# Minibinder variants against a Kwoniella YCII-related domain-containing protein

The target was a YCII-related domain-containing protein from Kwoniella.

Target sequence: MIPTLSRLKLATRAMTMTNKKQLPLFYAICPDYDTNPSETLQRRLKVRPEHWRRAEEDKKEGVLEFGRGTVPPPSHPLHSDPNLPSNLQAMNGSIMFFRFKSTSEVWNRLKEDVYYTGDVWDKDKIQVGEFIKLPGEGEEA

Starting minibinder: GDTWPERIVKIILYILKKSPSWRLQARATAAQFRATGNHASADTMEEMLDTGIADEDFDLDESDI

Here is the predicted structure of the unmutated complex.
Amino acid sequence: MIPTLSRLKLATRAMTMTNKKQLPLFYAICPDYDTNPSETLQRRLKVRPEHWRRAEEDKKEGVLEFGRGTVPPPSHPLHSDPNLPSNLQAMNGSIMFFRFKSTSEVWNRLKEDVYYTGDVWDKDKIQVGEFIKLPGEGEEA
Amino acid sequence: GDTWPERIVKIILYILKKSPSWRLQARATAAQFRATGNHASADTMEEMLDTGIADEDFDLDESDI
Repeated sequence: MIPTLSRLKLATRAMTMTNKKQLPLFYAICPDYDTNPSETLQRRLKVRPEHWRRAEEDKKEGVLEFGRGTVPPPSHPLHSDPNLPSNLQAMNGSIMFFRFKSTSEVWNRLKEDVYYTGDVWDKDKIQVGEFIKLPGEGEEA
Repeated sequence: GDTWPERIVKIILYILKKSPSWRLQARATAAQFRATGNHASADTMEEMLDTGIADEDFDLDESDI
């Protein structure tokens, strides 16, 4: 019996997820533009559903290990911004941890993000770094 | 109350602590912050490591990505 295309895709995805734990881990710190935080928050909220969809996809693929929006200091006016939905905390940036082969692949992923293309993240302030590997890290648990 | 560098450093430490080698990785991360001009985050992480605050359990509030 010949496997269906869906079964082949599922097997490929499982292999990819297993192998990604052996890839280097990177952090990406992506501050939002702070010159007009209320306008930036509005741009962020407008595209956030697509950012969320892609982030969930990346988590399923084993590419995004962890992601969080960052909360501005308690005195920041974004906390009382009239455009902030009552069910959300104020956000002024993103921090993400990615499994990729290289820094270049992290940047390729960041440049695709709707927060990047939609001018939510301040591109000049984005910082990417690779965590070092120590003896025993990345081995099978 | 955390400052923005304190928030970033706590999130990084939360993730790094899933490995027993997290202190070495935290020092390396601080060096990367410094090399890329983020001196505030570098100073914050080094201070938390030097004072032992980094050893505390951080309880991160839920926030979506």

All structures and effects on binding described here were predicted by computation rather than measured.

## Leu24Phe and Leu60Ile

The starting design served as the first template and received two mutations. Binder Leu24, in helix 2, had packed against target Leu134, while Leu60, in the binder's C-terminal loop, only grazed target Phe66. Provided both mutations were present, the binder's hold on the target was predicted to loosen, and the template was kept. The variant could not be placed reliably on the target, so no contacts explained the loss, and neither mutation could be singled out.

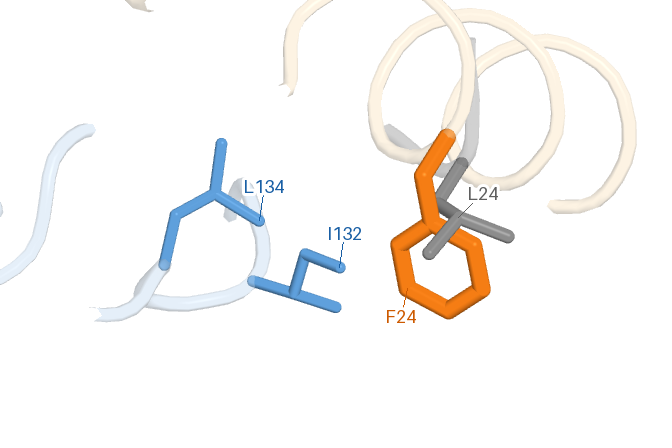
Leu24Phe, with the old side chain in gray, the new one in orange, and target Ile132 and Leu134 in blue. Dashes in these pictures mark polar contacts in a single prediction; a bond that most other predictions lack is treated as absent in the text.

## Ile15Val and Ile65Phe

Binder Ile15, in helix 1, had rested on target Phe66 and Phe97, and the terminal Ile65 on target His51, Ala55, Gly67 and Met96. With Ile15Val and Ile65Phe, predicted affinity rose sharply, and this variant became the template.

Val15 retained both aromatic partners. Phe65 added packing with target Leu64 and Arg68 and a backbone hydrogen bond to Arg48. A better fit of the smaller valine, the broader reach of the ring, or both could have been responsible.

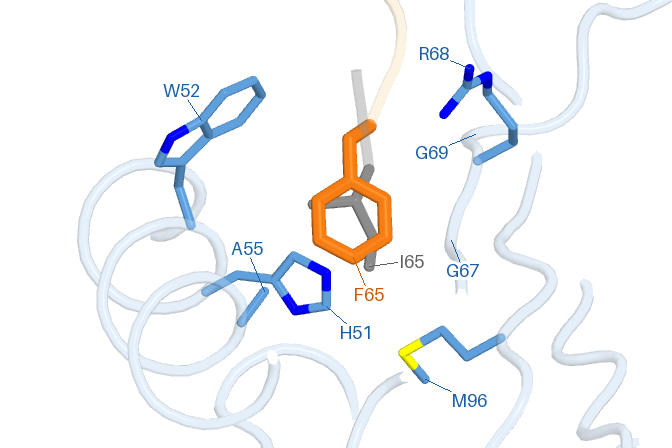
Ile65Phe among target His51, Ala55, Gly67, Arg68 and Met96.

## Val15Met

This round lengthened binder Val15, which lay against target Phe66 and Phe97. With Val15Met in place, modelled binding was far weaker than for the template, and valine stayed. Methionine reached target Glu65 as well as both rings, but binder Trp4, Ile11 and Leu60 each lost a contact. The longer side chain probably crowded the site and shifted helix 1.

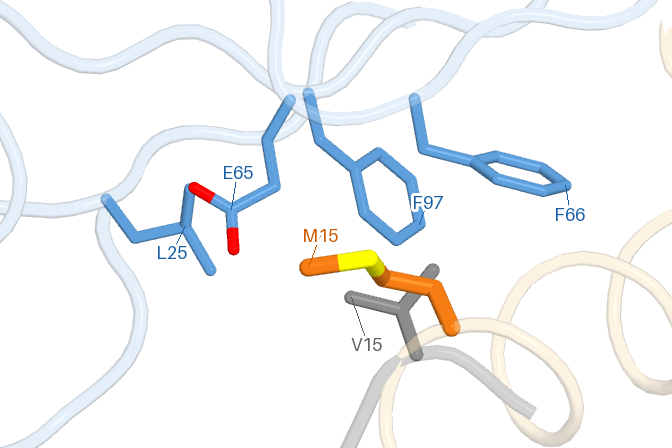
Val15Met beside target Leu25, Glu65, Phe66 and Phe97.

## Trp4Phe

Binder Trp4, early in helix 1, had covered target Ile29, Pro31 and Thr70 and formed hydrogen bonds with Thr70 and Asn92. The Trp4Phe mutation was predicted to spare affinity, and the template was unchanged. Phenylalanine preserved the packing without the hydrogen bonds, suggesting that the ring surface mattered more than the polar interactions.

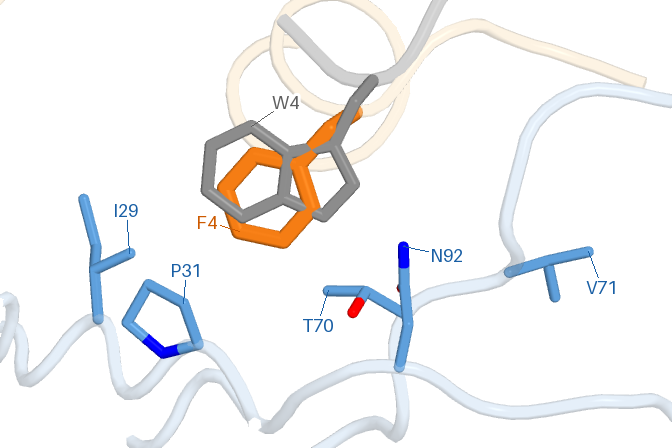
Trp4Phe with target Ile29, Pro31, Thr70 and Asn92.

## Ile11Ser

In the middle of helix 1, binder Ile11 had touched target Phe66, Arg68, Ile95 and Phe97. When modelled, Ile11Ser appeared to enhance binding, and it was carried forward.

Serine contacted only Ile95 and Phe97 of the target. Binder Leu60 moved from target Phe66 to Arg68, and binder Phe65 gained a backbone hydrogen bond to target His51. A smaller residue may have let the binder settle more comfortably against the target's strands, even though target Arg68 lost a salt bridge with binder Glu62 and now lay near binder Arg7.

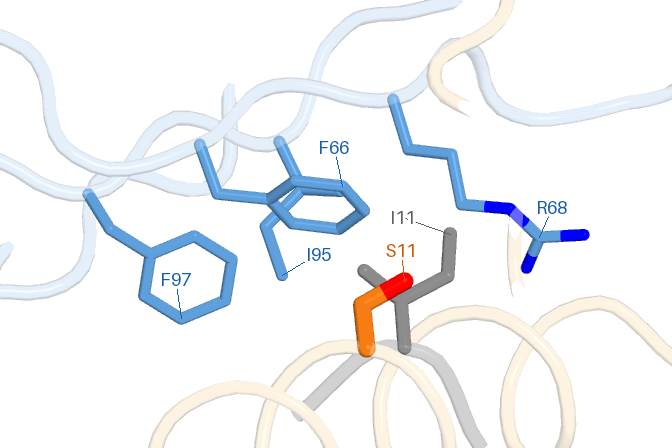
Ile11Ser facing target Phe66, Arg68, Ile95 and Phe97.

## Thr29Leu

Binder Thr29, in helix 2, had leaned on target Phe131. Provided Thr29Leu was present, the binder's hold was expected to loosen greatly, so threonine was retained. No dependable bound arrangement emerged. Leucine may have been too bulky for the space beside the target's ring, but there were no contacts to confirm this.

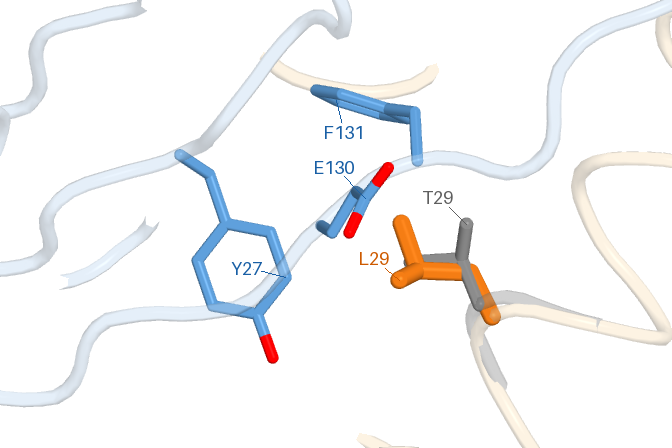
Thr29Leu near target Tyr27, Glu130 and Phe131.

## Ser21Pro

Binder Ser21, in the loop between helices 1 and 2, had only brushed target Leu134 and Pro135. With Ser21Pro, computed affinity fell steeply, and the mutation was dropped. Proline packed against target Leu134, but the distant C-terminal loop rearranged, and binder Asp64 lost its salt bridge to target Arg48. Proline restricts the backbone and may have altered how the helices sat, although the local contacts did not explain so large a loss.

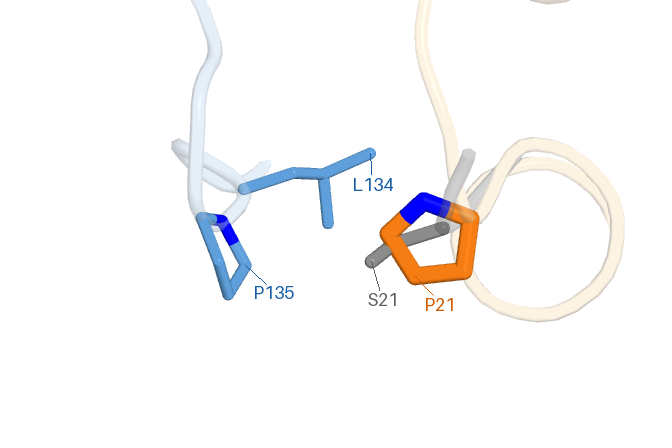
Ser21Pro next to target Leu134 and Pro135.

## Arg7Gln

Binder Arg7, in helix 1, had packed against target Arg68, Thr70 and Val71 and donated a hydrogen bond to the Gly69 backbone. With Arg7Gln in place, predicted binding was stronger than for the template, which this variant replaced.

Glutamine stayed on target Thr70 and Val71 and bonded to the Val71 backbone, while binder Ser19 gained a hydrogen bond to target Glu137. The likely benefit was the removal of a positive charge from beside target Arg68 without giving up hydrogen bonding.

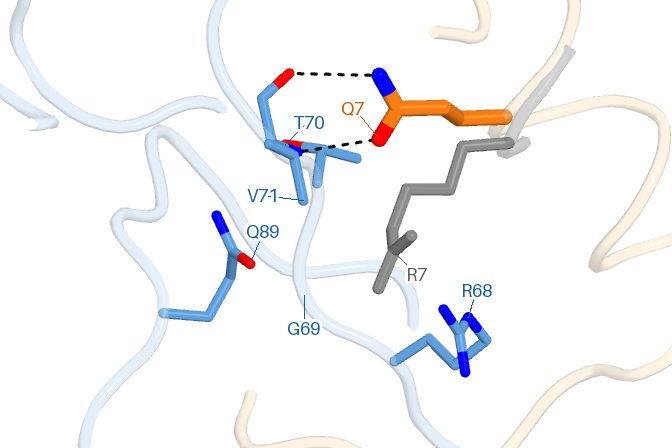
Arg7Gln alongside target Arg68, Gly69, Thr70 and Val71.

## Gln25Lys and Asp64Arg

Binder Gln25, in helix 2, had hydrogen-bonded to the backbone of target Ile132. Binder Asp64, in the C-terminal loop, had made a salt bridge with target Arg48, hydrogen bonds with Trp52 and Gly69, and a contact with Met91. Together, Gln25Lys and Asp64Arg left predicted affinity about the same, and neither was adopted.

Lys25 packed against target Ile132 and Leu134 and formed a salt bridge with Glu137. Arg64 lay on target Val71, Gln89 and Met91, near the like charge of Arg68. A gain may have offset a loss, or both changes may have mattered little.

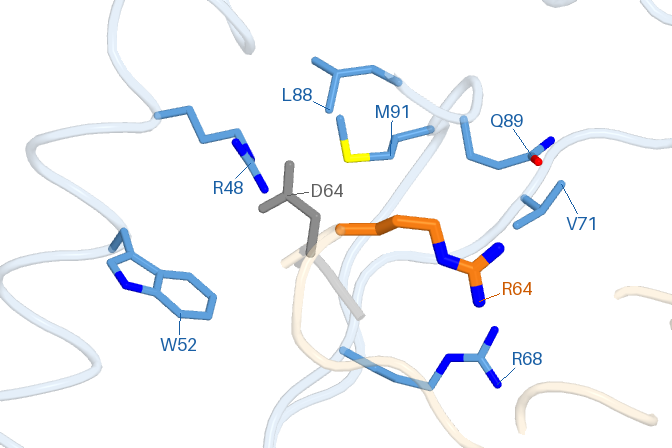
Asp64Arg amid target Arg48, Trp52, Arg68, Val71, Gln89 and Met91.

## Phe33Gln

Binder Phe33, in helix 2, had sat on Tyr27 and Ile29 in a target strand. The modelled Phe33Gln mutation appeared to impair binding severely and was set aside. The variant had no trustworthy position on the target. A flexible, polar amide was presumably a poor substitute for a ring covering this hydrophobic patch.

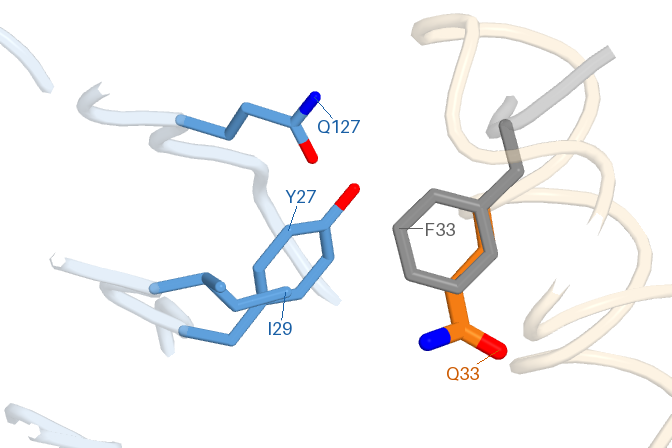
Phe33Gln with target Tyr27, Ile29 and Gln127.

## Ser11Ala and Phe65Trp

Binder Ser11 had contacted target Ile95 and Phe97. Binder Phe65 had lain between a target helix (His51, Trp52, Ala55, Lys59) and target Leu64, Gly67, Arg68 and Met96. Provided Ser11Ala and Phe65Trp were both present, the binder's grip was predicted to hold steady, and the template stood.

Alanine made the same contacts as serine, consistent with small size mattering more than the hydroxyl. Tryptophan occupied much the same site but lost target Trp52, Lys59 and the backbone bond to His51, so its extra bulk brought no evident advantage.

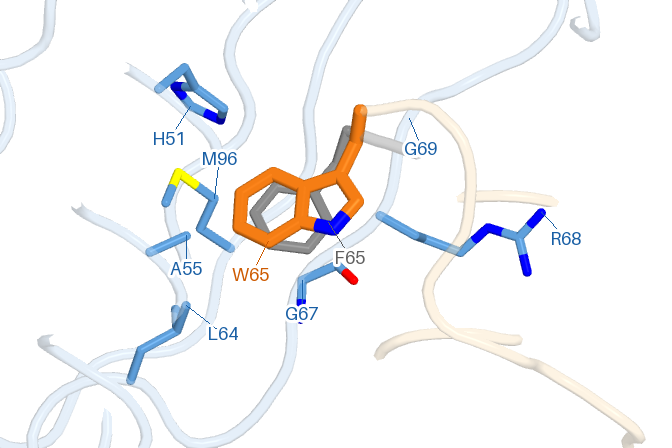
Phe65Trp among target His51, Ala55, Leu64, Arg68 and Met96.

## Trp4Phe alongside Gln7 and Ser11

Trp4Phe was tested again in the updated template, where binder Trp4 touched target Ile29 and Thr70 without hydrogen bonds. With this mutation, computed affinity stayed about where it was, and tryptophan remained. Phenylalanine kept both contacts, again implying that either aromatic residue could cover this surface.

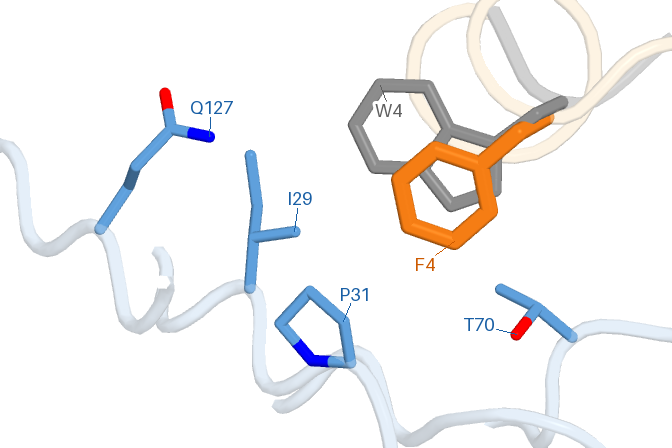
Trp4Phe beside target Ile29, Pro31, Thr70 and Gln127.

## Tyr14Val

Binder Tyr14, in helix 1, had packed against target Phe66. With Tyr14Val in place, modelled binding was about the same as for the template, which was retained. Valine still reached target Phe66, and binder Glu62 picked up contacts with target Phe66 and Gly67. A smaller hydrophobic side chain seemed sufficient here, perhaps helped by the loop's adjustment.

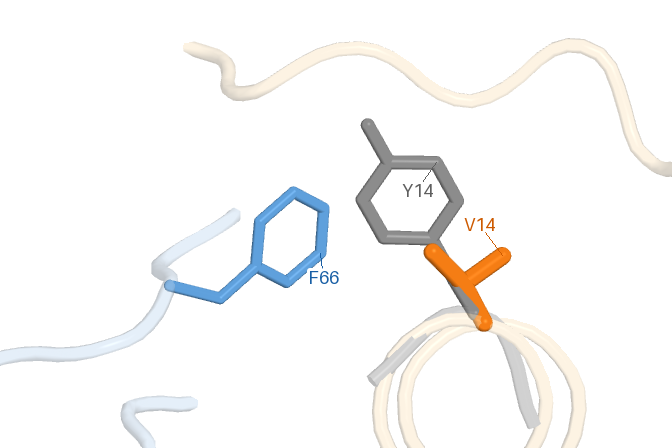
Tyr14Val next to target Phe66.

## Phe33Val

This round put valine in place of binder Phe33, the partner of target Tyr27 and Ile29. The Phe33Val mutation compromised predicted affinity and was not kept. Valine held on to target Tyr27 but no longer reached Ile29, and a new hydrogen bond from binder Thr36 to target Gln127 apparently failed to compensate. Taken with the glutamine variant, this suggested a need for both hydrophobicity and reach.

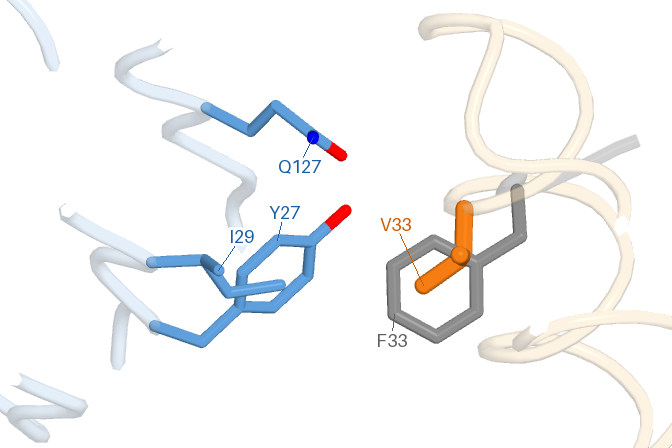
Phe33Val facing target Tyr27, Ile29 and Gln127.

## Asp64His

Binder Asp64, which engaged target Arg48, Trp52, Gly69 and Met91, was now mutated alone. In the model, Asp64His appeared to leave binding essentially unaffected, and aspartate stayed. Histidine touched only target Gln89 and Met91, giving up the salt bridge and hydrogen bonds. Those interactions probably contributed little overall, as is common where water competes for polar groups on a loop.

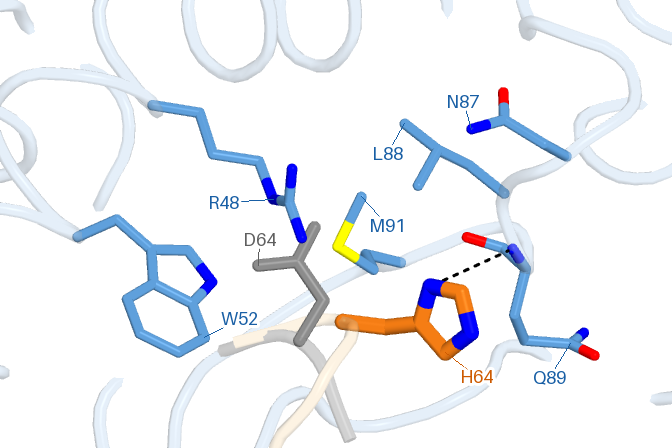
Asp64His near target Arg48, Trp52, Gln89 and Met91.

## Gln25Leu

The only contact of binder Gln25 had been its hydrogen bond to the backbone of target Ile132. Provided Gln25Leu was present, the binder's hold was expected to remain much the same, and the template did not change. Leucine exchanged that bond for packing against target Ile132 and Leu134, apparently an even trade.

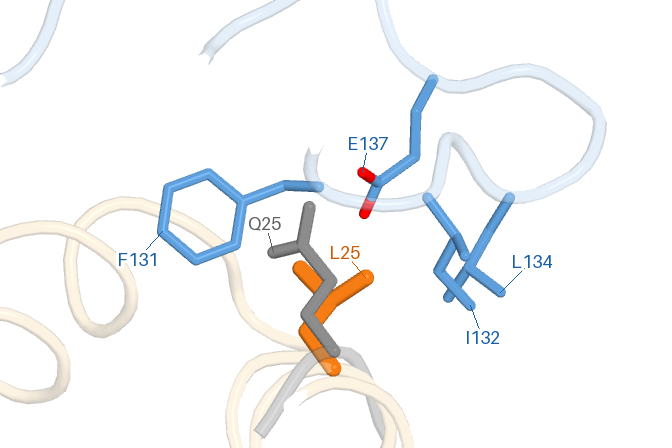
Gln25Leu with target Phe131, Ile132, Leu134 and Glu137.

## Phe65Ile

Binder Phe65, lodged between the target's His51 helix and the neighboring strands, was returned to its starting identity. With Phe65Ile, predicted affinity stayed roughly level, and phenylalanine was kept. Isoleucine touched only target His51, Gly67, Arg68 and Met96. This pointed to Ile15Val as the likelier source of the earlier paired gain, although the template had changed since that round.

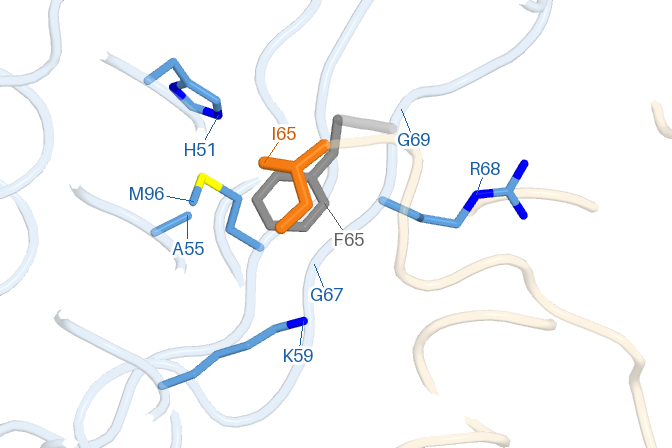
Phe65Ile among target His51, Ala55, Lys59, Gly67, Arg68 and Met96.

## Phe65Gly

This mutation removed the side chain of binder Phe65, whose partners included target His51, Trp52, Ala55 and Met96. With Phe65Gly in place, computed binding was about the same as for the template, which again stood. Glycine retained only the backbone hydrogen bond to target His51. The lost packing thus seemed dispensable, perhaps partly because binder Gln7 gained a hydrogen bond to target Arg68, and binder Leu60 and Glu62 settled on target Phe66.

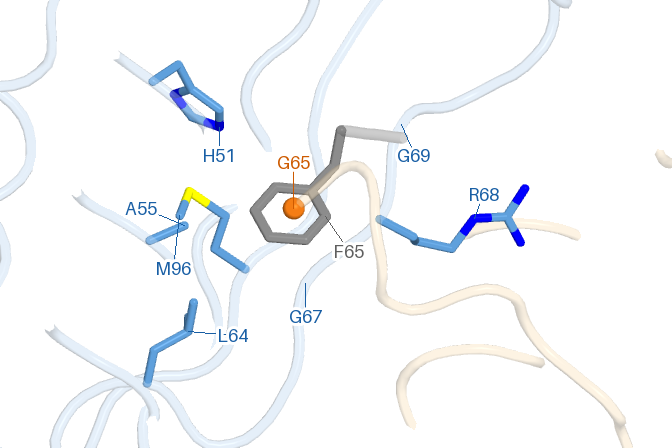
Phe65Gly beside target His51, Ala55, Leu64, Gly67 and Met96.

## Gln7Lys and Gln25Val

Binder Gln7 had lain on target Thr70 and Val71 and bonded to the Val71 backbone, while binder Gln25 had bonded to the backbone of target Ile132. The Gln7Lys and Gln25Val mutations heavily compromised predicted affinity and were discarded. No reliable complex was obtained. Lysine may have restored repulsion with target Arg68, and the β-branched valine may have suited helix 2 poorly, but their effects could not be separated.

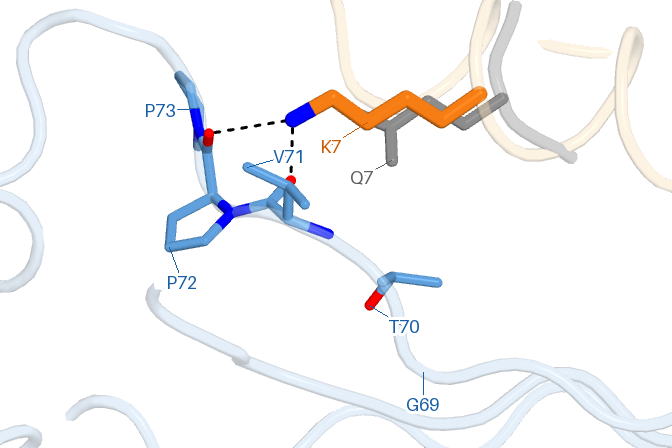
Gln7Lys near target Gly69, Thr70, Val71, Pro72 and Pro73.

## The resulting design and the target's preferences

The best design overall carried Arg7Gln, Ile11Ser, Ile15Val and Ile65Phe. It was predicted to bind far better than the starting design, with a confidently modelled interface.

Final sequence: GDTWPEQIVKSILYVLKKSPSWRLQARATAAQFRATGNHASADTMEEMLDTGIADEDFDLDESDF

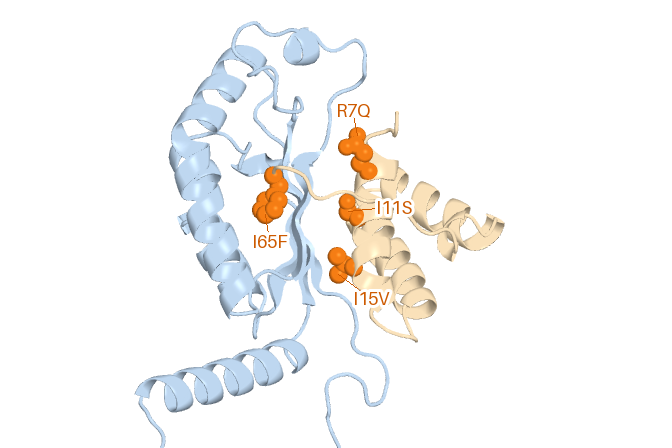
The whole final complex, with the target in pale blue, the binder in pale orange, and side chains that differ from the start as orange spheres.

The predictions favored a binder whose helices fitted closely over the hydrophobic face of the target's strands. In helix 1, this meant compact side chains: valine at position 15 against target Phe66 and Phe97, and serine, or probably alanine, at 11 against target Ile95 and Phe97. Neutral glutamine was preferred at 7, near target Arg68, and either tryptophan or phenylalanine served at 4. In helix 2, the predictions favored phenylalanine at 33, spanning target Tyr27 and Ile29, and threonine at 29, against target Phe131.

Binder positions 14, 25, 64 and 65 each tolerated substitution, despite the extensive contacts of the last two. The predictions disfavored methionine at 15, proline at 21, leucine at 29, a polar or shorter residue at 33, and probably positive charge at 7. Leu24Phe with Leu60Ile, and Gln7Lys with Gln25Val, were disfavored as pairs.